User: The site I want to bind is mostly helical, with two tryptophans and several leucines among glutamates and serines. How does a nanobody cover that greasy surface while satisfying the polar groups around it? The target is an HTH iclR-type domain-containing protein from unclassified Candidatus Rokubacteria, possibly just one domain of it.

Target: MDDWWGEVEREVLACLEGRRAVPVSDVAKRLGVSESAAASLLALLAGEGKVRICAVERPTSAARRPE

Starting nanobody: QVQLVESGGGLVQAGDSLRLSCAASGRTGNIVANAWFRQAPGKEREFVAAILQDGRNTYYADSVRGRFTISKDNAKNTVNLRMNSLKSEDTAIYYCAAMEEDADYSYNYEDFFGYWGQGTQVTVSS

Predicted starting complex, target first:
């Protein structure tokens, strides 16, 4: 277990334990990062086939698109 | 963009401690992870430690776990590596690195790190 990225994956998968899907905010809190940072990390994990991104939604107010 | 400058390297004896610092400047607000890597002569660069954005989640290579501590001070834009119980096999150039929010996918996670310092030499004599 010398691979820190593998440890990040395990923390993310722990958020999914017993759940079909979780909000990005749960991952952000688990990892100690902003929601935009969590979304970025999740995209990398999805590219590796470790998670699947299953939903997006329109915000309840007119929010700027994240960068 | 982001500039990283390491400091604190030097020549020490086995068993000694040493503290490396990495000063970040520029547009640091999108950094999601900071890391230290090292490269000994004739060897491939290897991961040492990483820290996530708010400083609470840290990760270590097995060879340094329990001896090295990574930390960061977001107010000062610095990342530190405290190295205790140094061994001759810790001799290397130590690089600090930063991963930005928009890192591209790669099979090699070192490629996630878009910003690198120039390196600081640590030499541990027995």
């Amino acid at each position: 277990m010398d691979d820190w990225w593998g440890e990040v994956e395990r923390e993310v998968l722990a958020c999914l334990e017993g759940r079909r899907a979780v909000p990005v905010s749960d991952v952000a809190k688990r990892l100690g990062v902003s929601e935009s940072a969590a979304a970025s990390l999740l995209a990398l994990l999805a590219g590796e086939g470790k998670v699947r991104i299953c939903a997006v939604e329109r915000p309840t107010s007119a929010a700027r698109r994240p960068e | 963009q982001v500039q990283l400058v390491e400091s604190g390297g030097g020549l020490v004896q086995a068993g000694d401690s040493l503290r490396l610092s990495c000063a970040a400047s520029g547009r640091t607000g999108n950094i999601v992870a900071n890391a230290w890597f090292r490269q000994a002569p004739g060897k491939e660069r290897e991961f040492v430690a990483a820290i996530l954005q708010d400083g609470r989640n840290t990760y270590y290579a097995d060879s340094v776990r329990g001896r090295f501590t990574i930390s960061k001070d977001n107010a000062k834009n610095t990342v530190n590596l405290r190295m205790n119980s140094l061994k001759s096999e810790d001799t290397a150039i130590y690089y600090c690195a930063a991963m930005e929010e928009d890192a591209d996918y790669s099979y090699n996670y070192e490629d996630f790190f878009g910003y690198w310092g120039q390196g600081t030499q640590v030499t541990v004599s027995s």

Expert: All structures and outcomes here are computed, and none is measured. Numbering runs sequentially along each chain, without an antibody scheme. At the start, binder F47, A50, Y59, Y109 and F113 surround target W4. CDR2 follows the target's L31 to S34 stretch, and CDR3 lies along its helix from S36 to E48. Each candidate mutates the parent, the best nanobody so far.

User: If D54N+Y109K is made, does binding suffer?

Expert: Yes, predicted binding suffers, so the parent stays. N54 keeps the backbone hydrogen bond to target G32 and adds another. Position 109 trades a ring against target D3 and W4 for a lysine against W5. Neither mutation can be blamed separately.

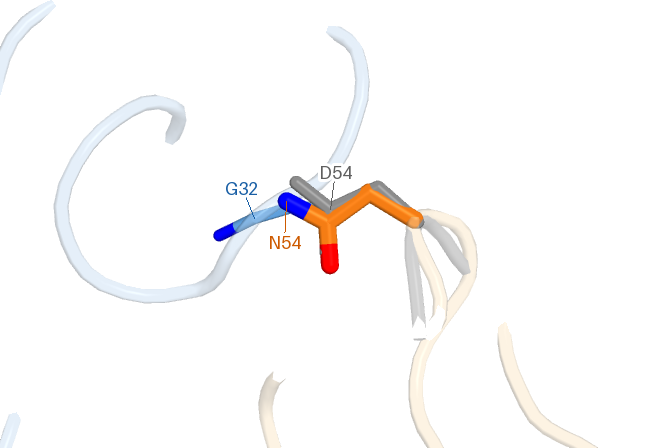
D54N beside target G32, with the old side chain gray, the new one orange and the target blue. The close-ups each come from a single predicted structure, whose polar contacts are dashed; the description keeps to bonds found in a majority of the models.

User: Is A33I+F112Y harmful or helpful to the complex?

Expert: Helpful in the prediction, and both mutations carry forward. A33 only grazes target W4, whereas isoleucine rests against it. Y112 keeps the ring contacts with target W5 and L44 and adds a hydrogen bond to E48. Better filling, the new hydroxyl or both could be responsible.

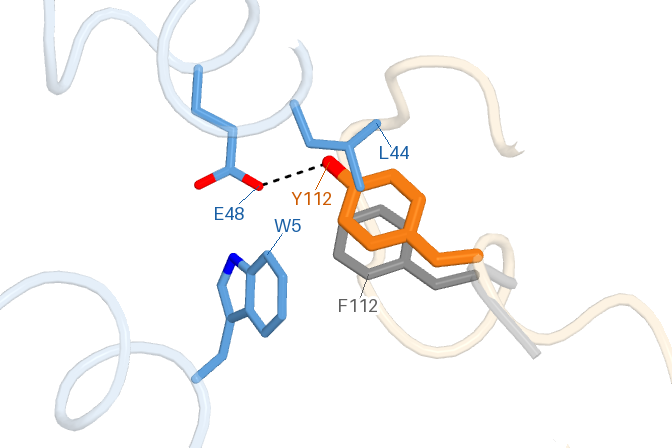
F112Y with target W5, L44 and E48.

User: Is D54N alone worth synthesizing for tighter binding?

Expert: Likely yes: predicted binding improves, and N54 joins the parent. Its hydrogen bond moves from target G32 to the backbone of L31, while it still touches G32. An amide can donate to a backbone carbonyl, which aspartate's side chain cannot, and that may explain the gain.

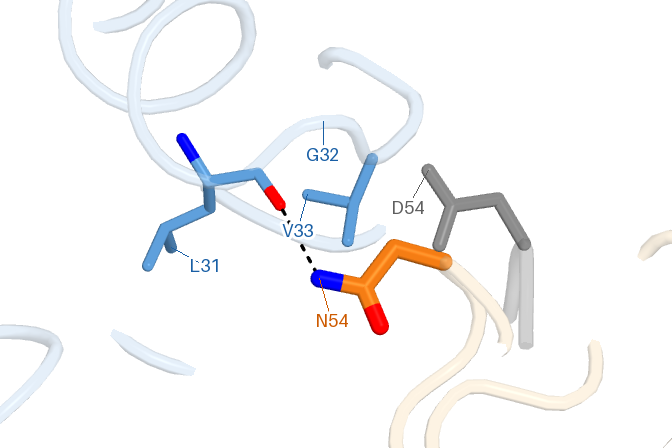
D54N with target L31, G32 and V33.

User: Would N34S weaken binding?

Expert: No, it is expected to hold steady. Neither side chain makes a lasting contact with the target, so shortening this one probably goes unfelt at the interface. The parent keeps N34.

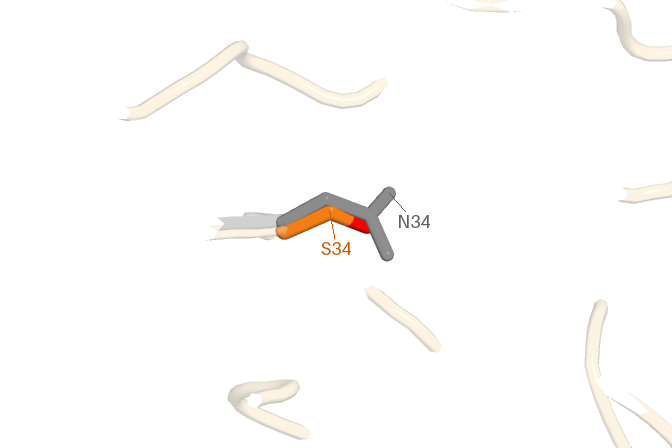
N34S, with no target residue near enough to draw.

User: Does Q53N+Y105K help or harm?

Expert: It does great harm in the prediction. Q53 lies against target V33 and hydrogen-bonds to the S34 backbone, but asparagine, one carbon shorter, loses that bond and only brushes V33 and A37. K105 keeps the tyrosine's contact with target G47 but loses E48, despite the opposite charges. Either loss could matter.

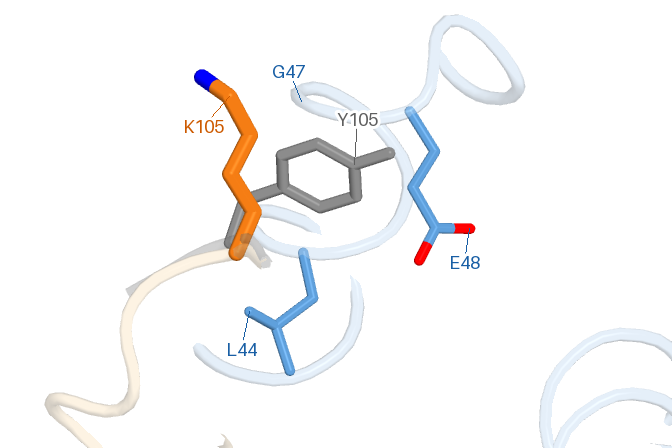
Y105K with target L44, G47 and E48.

User: Is Y109L+Y112N worth making?

Expert: No, it is predicted to bind worse. L109 still touches target W5 and adds W4. N112, however, gives up the ring's packing against target W5 and scarcely reaches L44. A small polar amide is probably a poor cover for that hydrophobic patch.

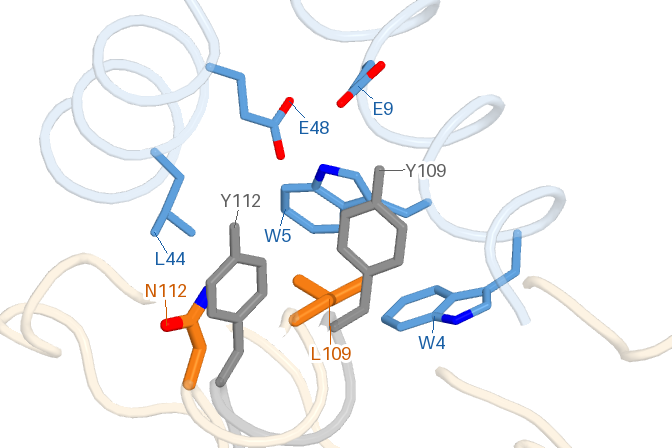
Y109L+Y112N with target W4, W5, L44 and E48.

User: Does binding suffer with M99D+Y109W?

Expert: Yes, severely in the prediction, and no reliable binding arrangement emerges, so the new contacts are unknown. In the parent, M99 touches target W5 and L44, and Y109 touches W5. A carboxylate there could be costly to bury, or the larger indole could crowd the site.

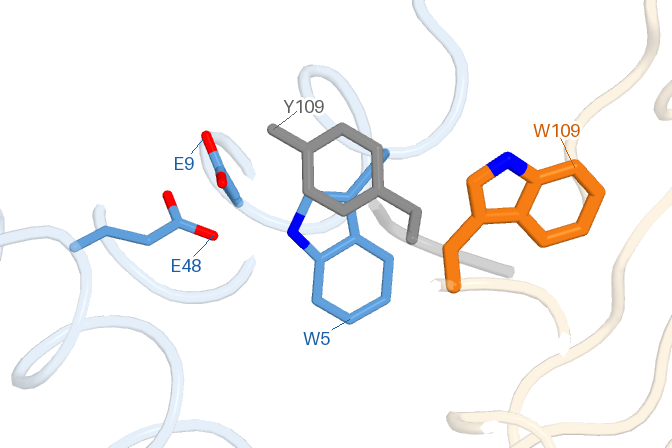
Y109W laid onto the parent's pose, with target W5, E9 and E48.

User: Is N54F helpful or harmful?

Expert: Harmful to predicted binding. F54 spreads over target G32, V33 and S34 and makes a backbone hydrogen bond to G32, but the asparagine's bond to L31 disappears. This loop seems to reward a well-placed polar group more than added surface.

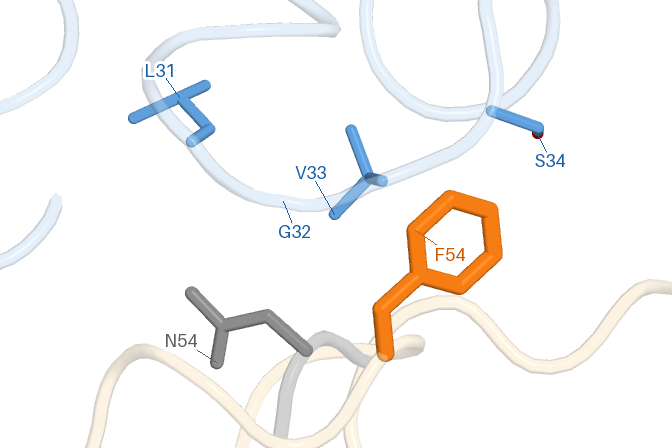
N54F with target L31, G32, V33 and S34.

User: If I want tighter binding, should I make E101Y?

Expert: No, it is expected to bind far worse. E101 hydrogen-bonds to target S36 and, through backbone, to S40, while tyrosine merely leans on S40. Binder Y105 also loses target G47 and E48, suggesting that the ring disturbs how CDR3 sits along the helix.

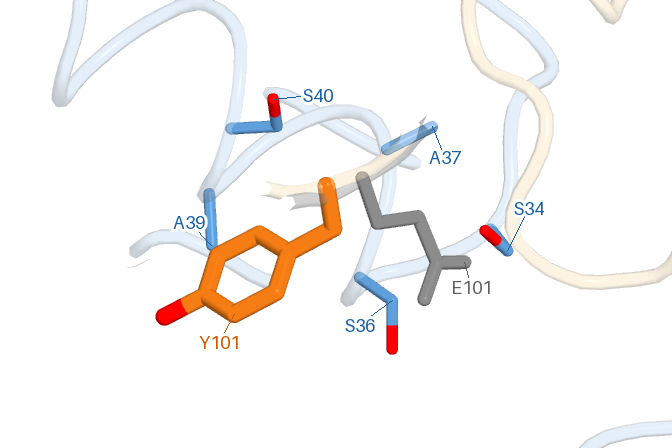
E101Y with target S34, S36, A37 and S40.

User: Would V32I+Y109P cost any binding?

Expert: No, modelled binding is about level, and the parent stays. I32 meets target A37 and L41 just as valine does. Proline touches target W4 as well as the tyrosine's partner W5, so position 109 does not appear to need an aromatic ring.

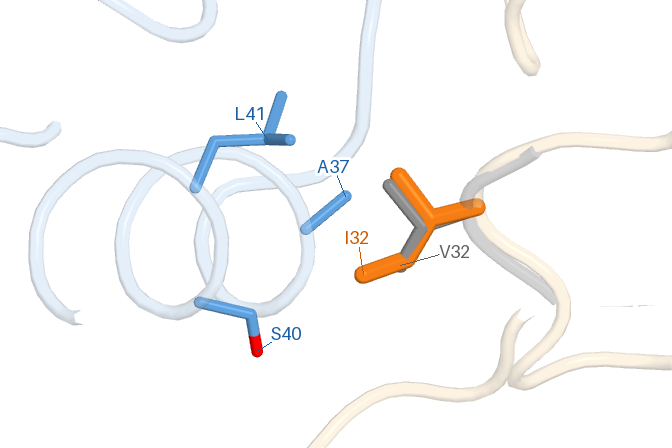
V32I with target A37, S40 and L41.

User: Is V32L+F113Y good or bad for the complex?

Expert: Very bad, as predicted. Position 32 still meets target A37 and L41, and 113 still meets W4, so these contacts do not explain the drop. Leucine's different branching or a hydroxyl in a nonpolar spot might be responsible.

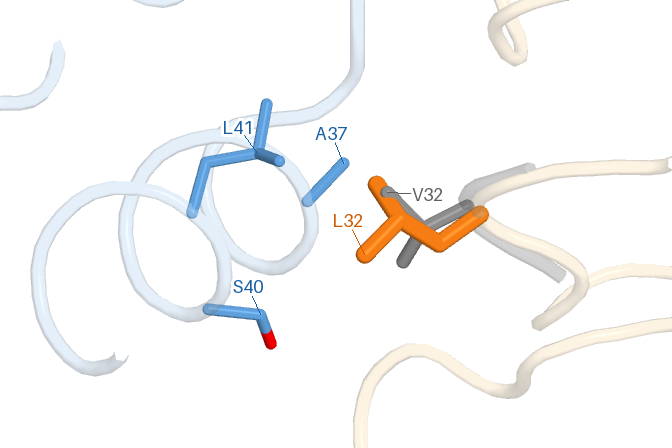
V32L with target A37, S40 and L41.

User: Is I33V worth synthesizing?

Expert: No, predicted binding is much weaker. This parent's I33 rests on target W5, while valine touches W4 instead, and binder L52 loses target V33. Removing a single carbon may loosen the fit beyond the mutated position.

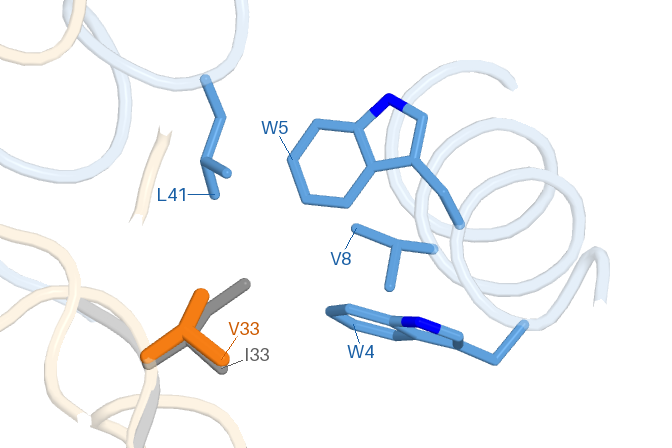
I33V with target W4, W5, V8 and L41.

User: If E101F+D104F is made, does binding suffer?

Expert: Yes, it is predicted to fall sharply. F101 lies against target S36 and A37 without the glutamate's hydrogen bonds. D104 skims target L44, and F104 finds no steady partner. Binder Y105 again loses target G47 and E48, echoing E101Y, although F104 may contribute.

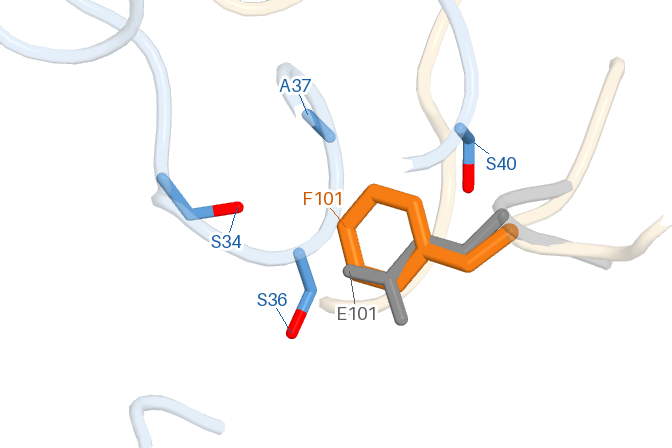
E101F with target S34, S36, A37 and S40.

User: Is Q53K+N57T harmful or helpful?

Expert: Very harmful in the prediction, which cannot place this candidate on the target with confidence. The parent's Q53 hydrogen-bonds to the backbone of target S34, and its N57 to target E11. Replacing both amides plausibly removes two polar anchors.

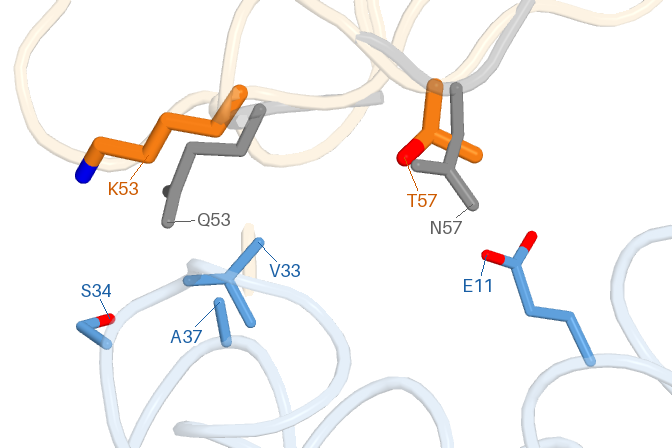
Q53K+N57T with target E11, V33, S34 and A37.

User: Is D104T+Y109K worth making for tighter binding?

Expert: Likely yes: computed binding improves, and this becomes the parent. Position 104 only skims target L44 either way. Where Y109 touches target W5, lysine lies along W4 and W5 and forms a salt bridge with E48. That pairing is a plausible cause, though removing the aspartate's charge may also help. The earlier D54N+Y109K candidate lacks this bridge, so the surroundings seem to matter.

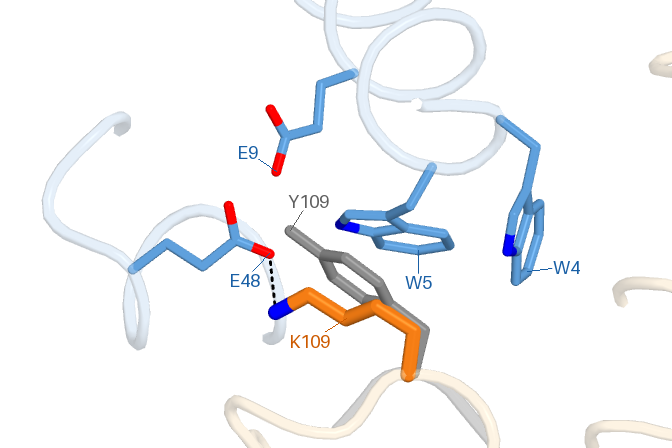
Y109K with target W4, W5, E9 and E48.

User: Would binding suffer with F113I?

Expert: Yes, the predicted loss is large. F113 sits against target W4, while isoleucine holds no lasting contact. Binder F37 picks up W4, apparently without compensating. The reach and flat face of phenylalanine probably suit that indole.

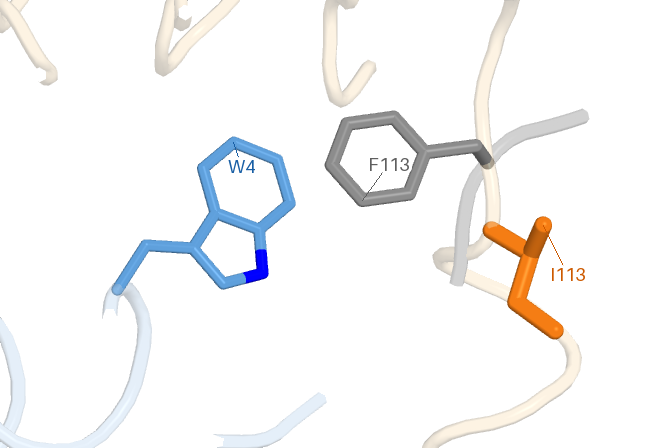
F113I with target W4.

User: Does E101L+T104K help or harm?

Expert: Neither; it is roughly neutral in the prediction, and the parent stays. L101 keeps contact with target S36 but drops both hydrogen bonds, and position 104 still only grazes L44. Unless lysine compensates, those bonds are dispensable, which points to ring bulk as the trouble with aromatics at 101.

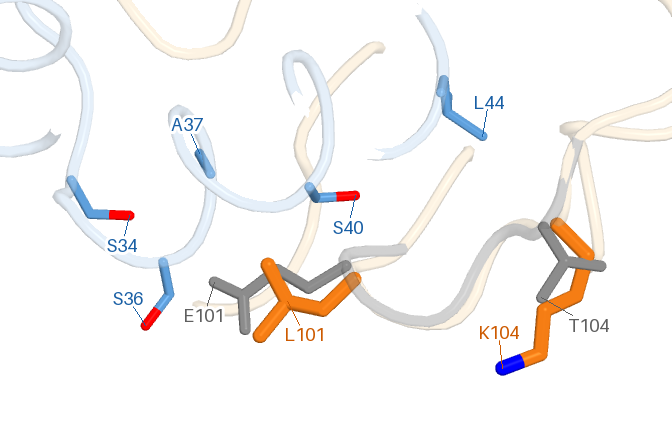
E101L+T104K with target S36, A37, S40 and L44.

User: Should I synthesize N57H+Y112I?

Expert: No, it is expected to bind far worse. H57 leaves the asparagine's partner, target E11, for the backbone of R30 and L31, and binder N54 loses its own bond to L31. I112 still touches target W5 and L44, but binder A103 loses L44. Competition for the loop's backbone or loss of the ring could each be costly.

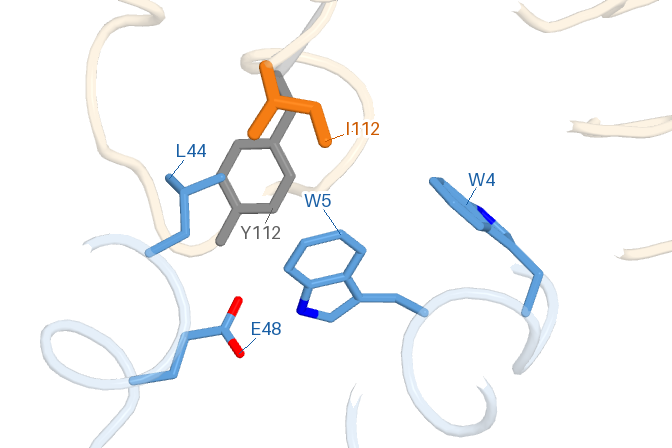
Y112I with target W4, W5, L44 and E48.

User: Does I33K+E101I weaken binding?

Expert: Yes, greatly in the prediction, with no trustworthy pose to inspect. This parent's I33 lies just at the edge of target W5 and L41, an unwelcoming neighborhood for a charge. Isoleucine at 101 cannot make the side-chain bond to target S36, but leucine's tolerance there makes K33 the likelier cause.

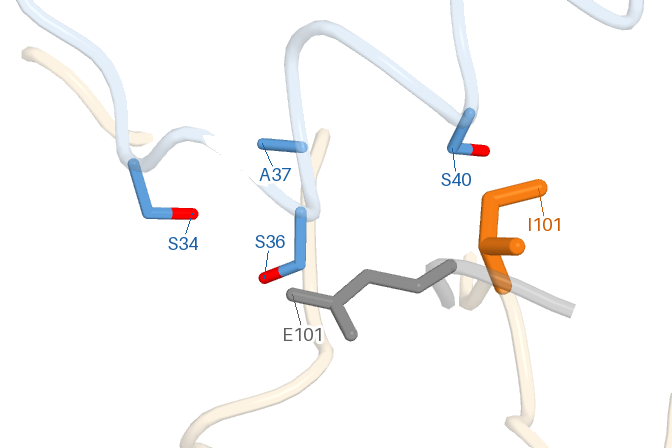
E101I laid onto the parent's pose, with target S34, S36, A37 and S40.

User: Which design comes out best overall?

Expert: The one carrying A33I+D54N+D104T+Y109K+F112Y. It is predicted to bind far better than the start, with a confidently modelled interface.

Final nanobody: QVQLVESGGGLVQAGDSLRLSCAASGRTGNIVINAWFRQAPGKEREFVAAILQNGRNTYYADSVRGRFTISKDNAKNTVNLRMNSLKSEDTAIYYCAAMEEDATYSYNKEDYFGYWGQGTQVTVSS

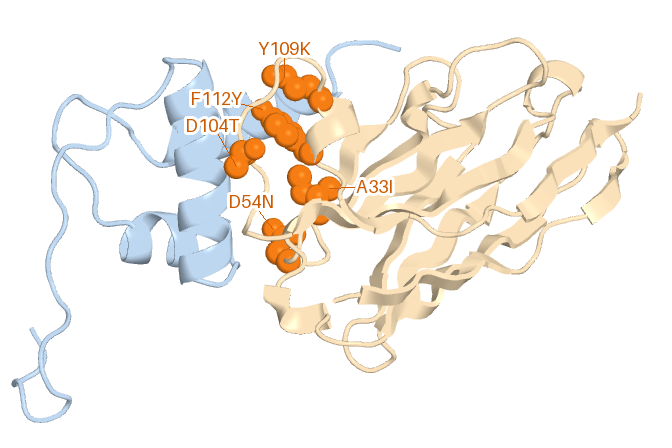
The whole final complex, with the target pale blue, the binder pale orange and side chains that differ from the start as orange spheres.

User: What does this target want from a binder?

Expert: The predictions favor a close hydrophobic cover over target W4, W5, L41 and L44. Single mutations support phenylalanine at binder 113 and isoleucine at 33. Tyrosine at 112 and methionine at 99 look favorable too, though that evidence comes from pairs. Next to this patch, they favor Y105 against target G47 and E48, and lysine at 109 when it can reach E48.

In CDR2 they favor neutral amides: Q53 for the backbone of target S34, N54 for that of L31, and N57 for E11. Only N54 is tested alone. Binder positions 34 and 104 make little contact, 32 appears to accept valine or isoleucine, and 101 glutamate or leucine.

The predictions argue against aromatics at 54 and 101 and against smaller side chains at 33 and 113. Less directly, they disfavor shortening 53, losing the ring at 112, and putting charges at 33 or 99, beside the target's hydrophobic patch.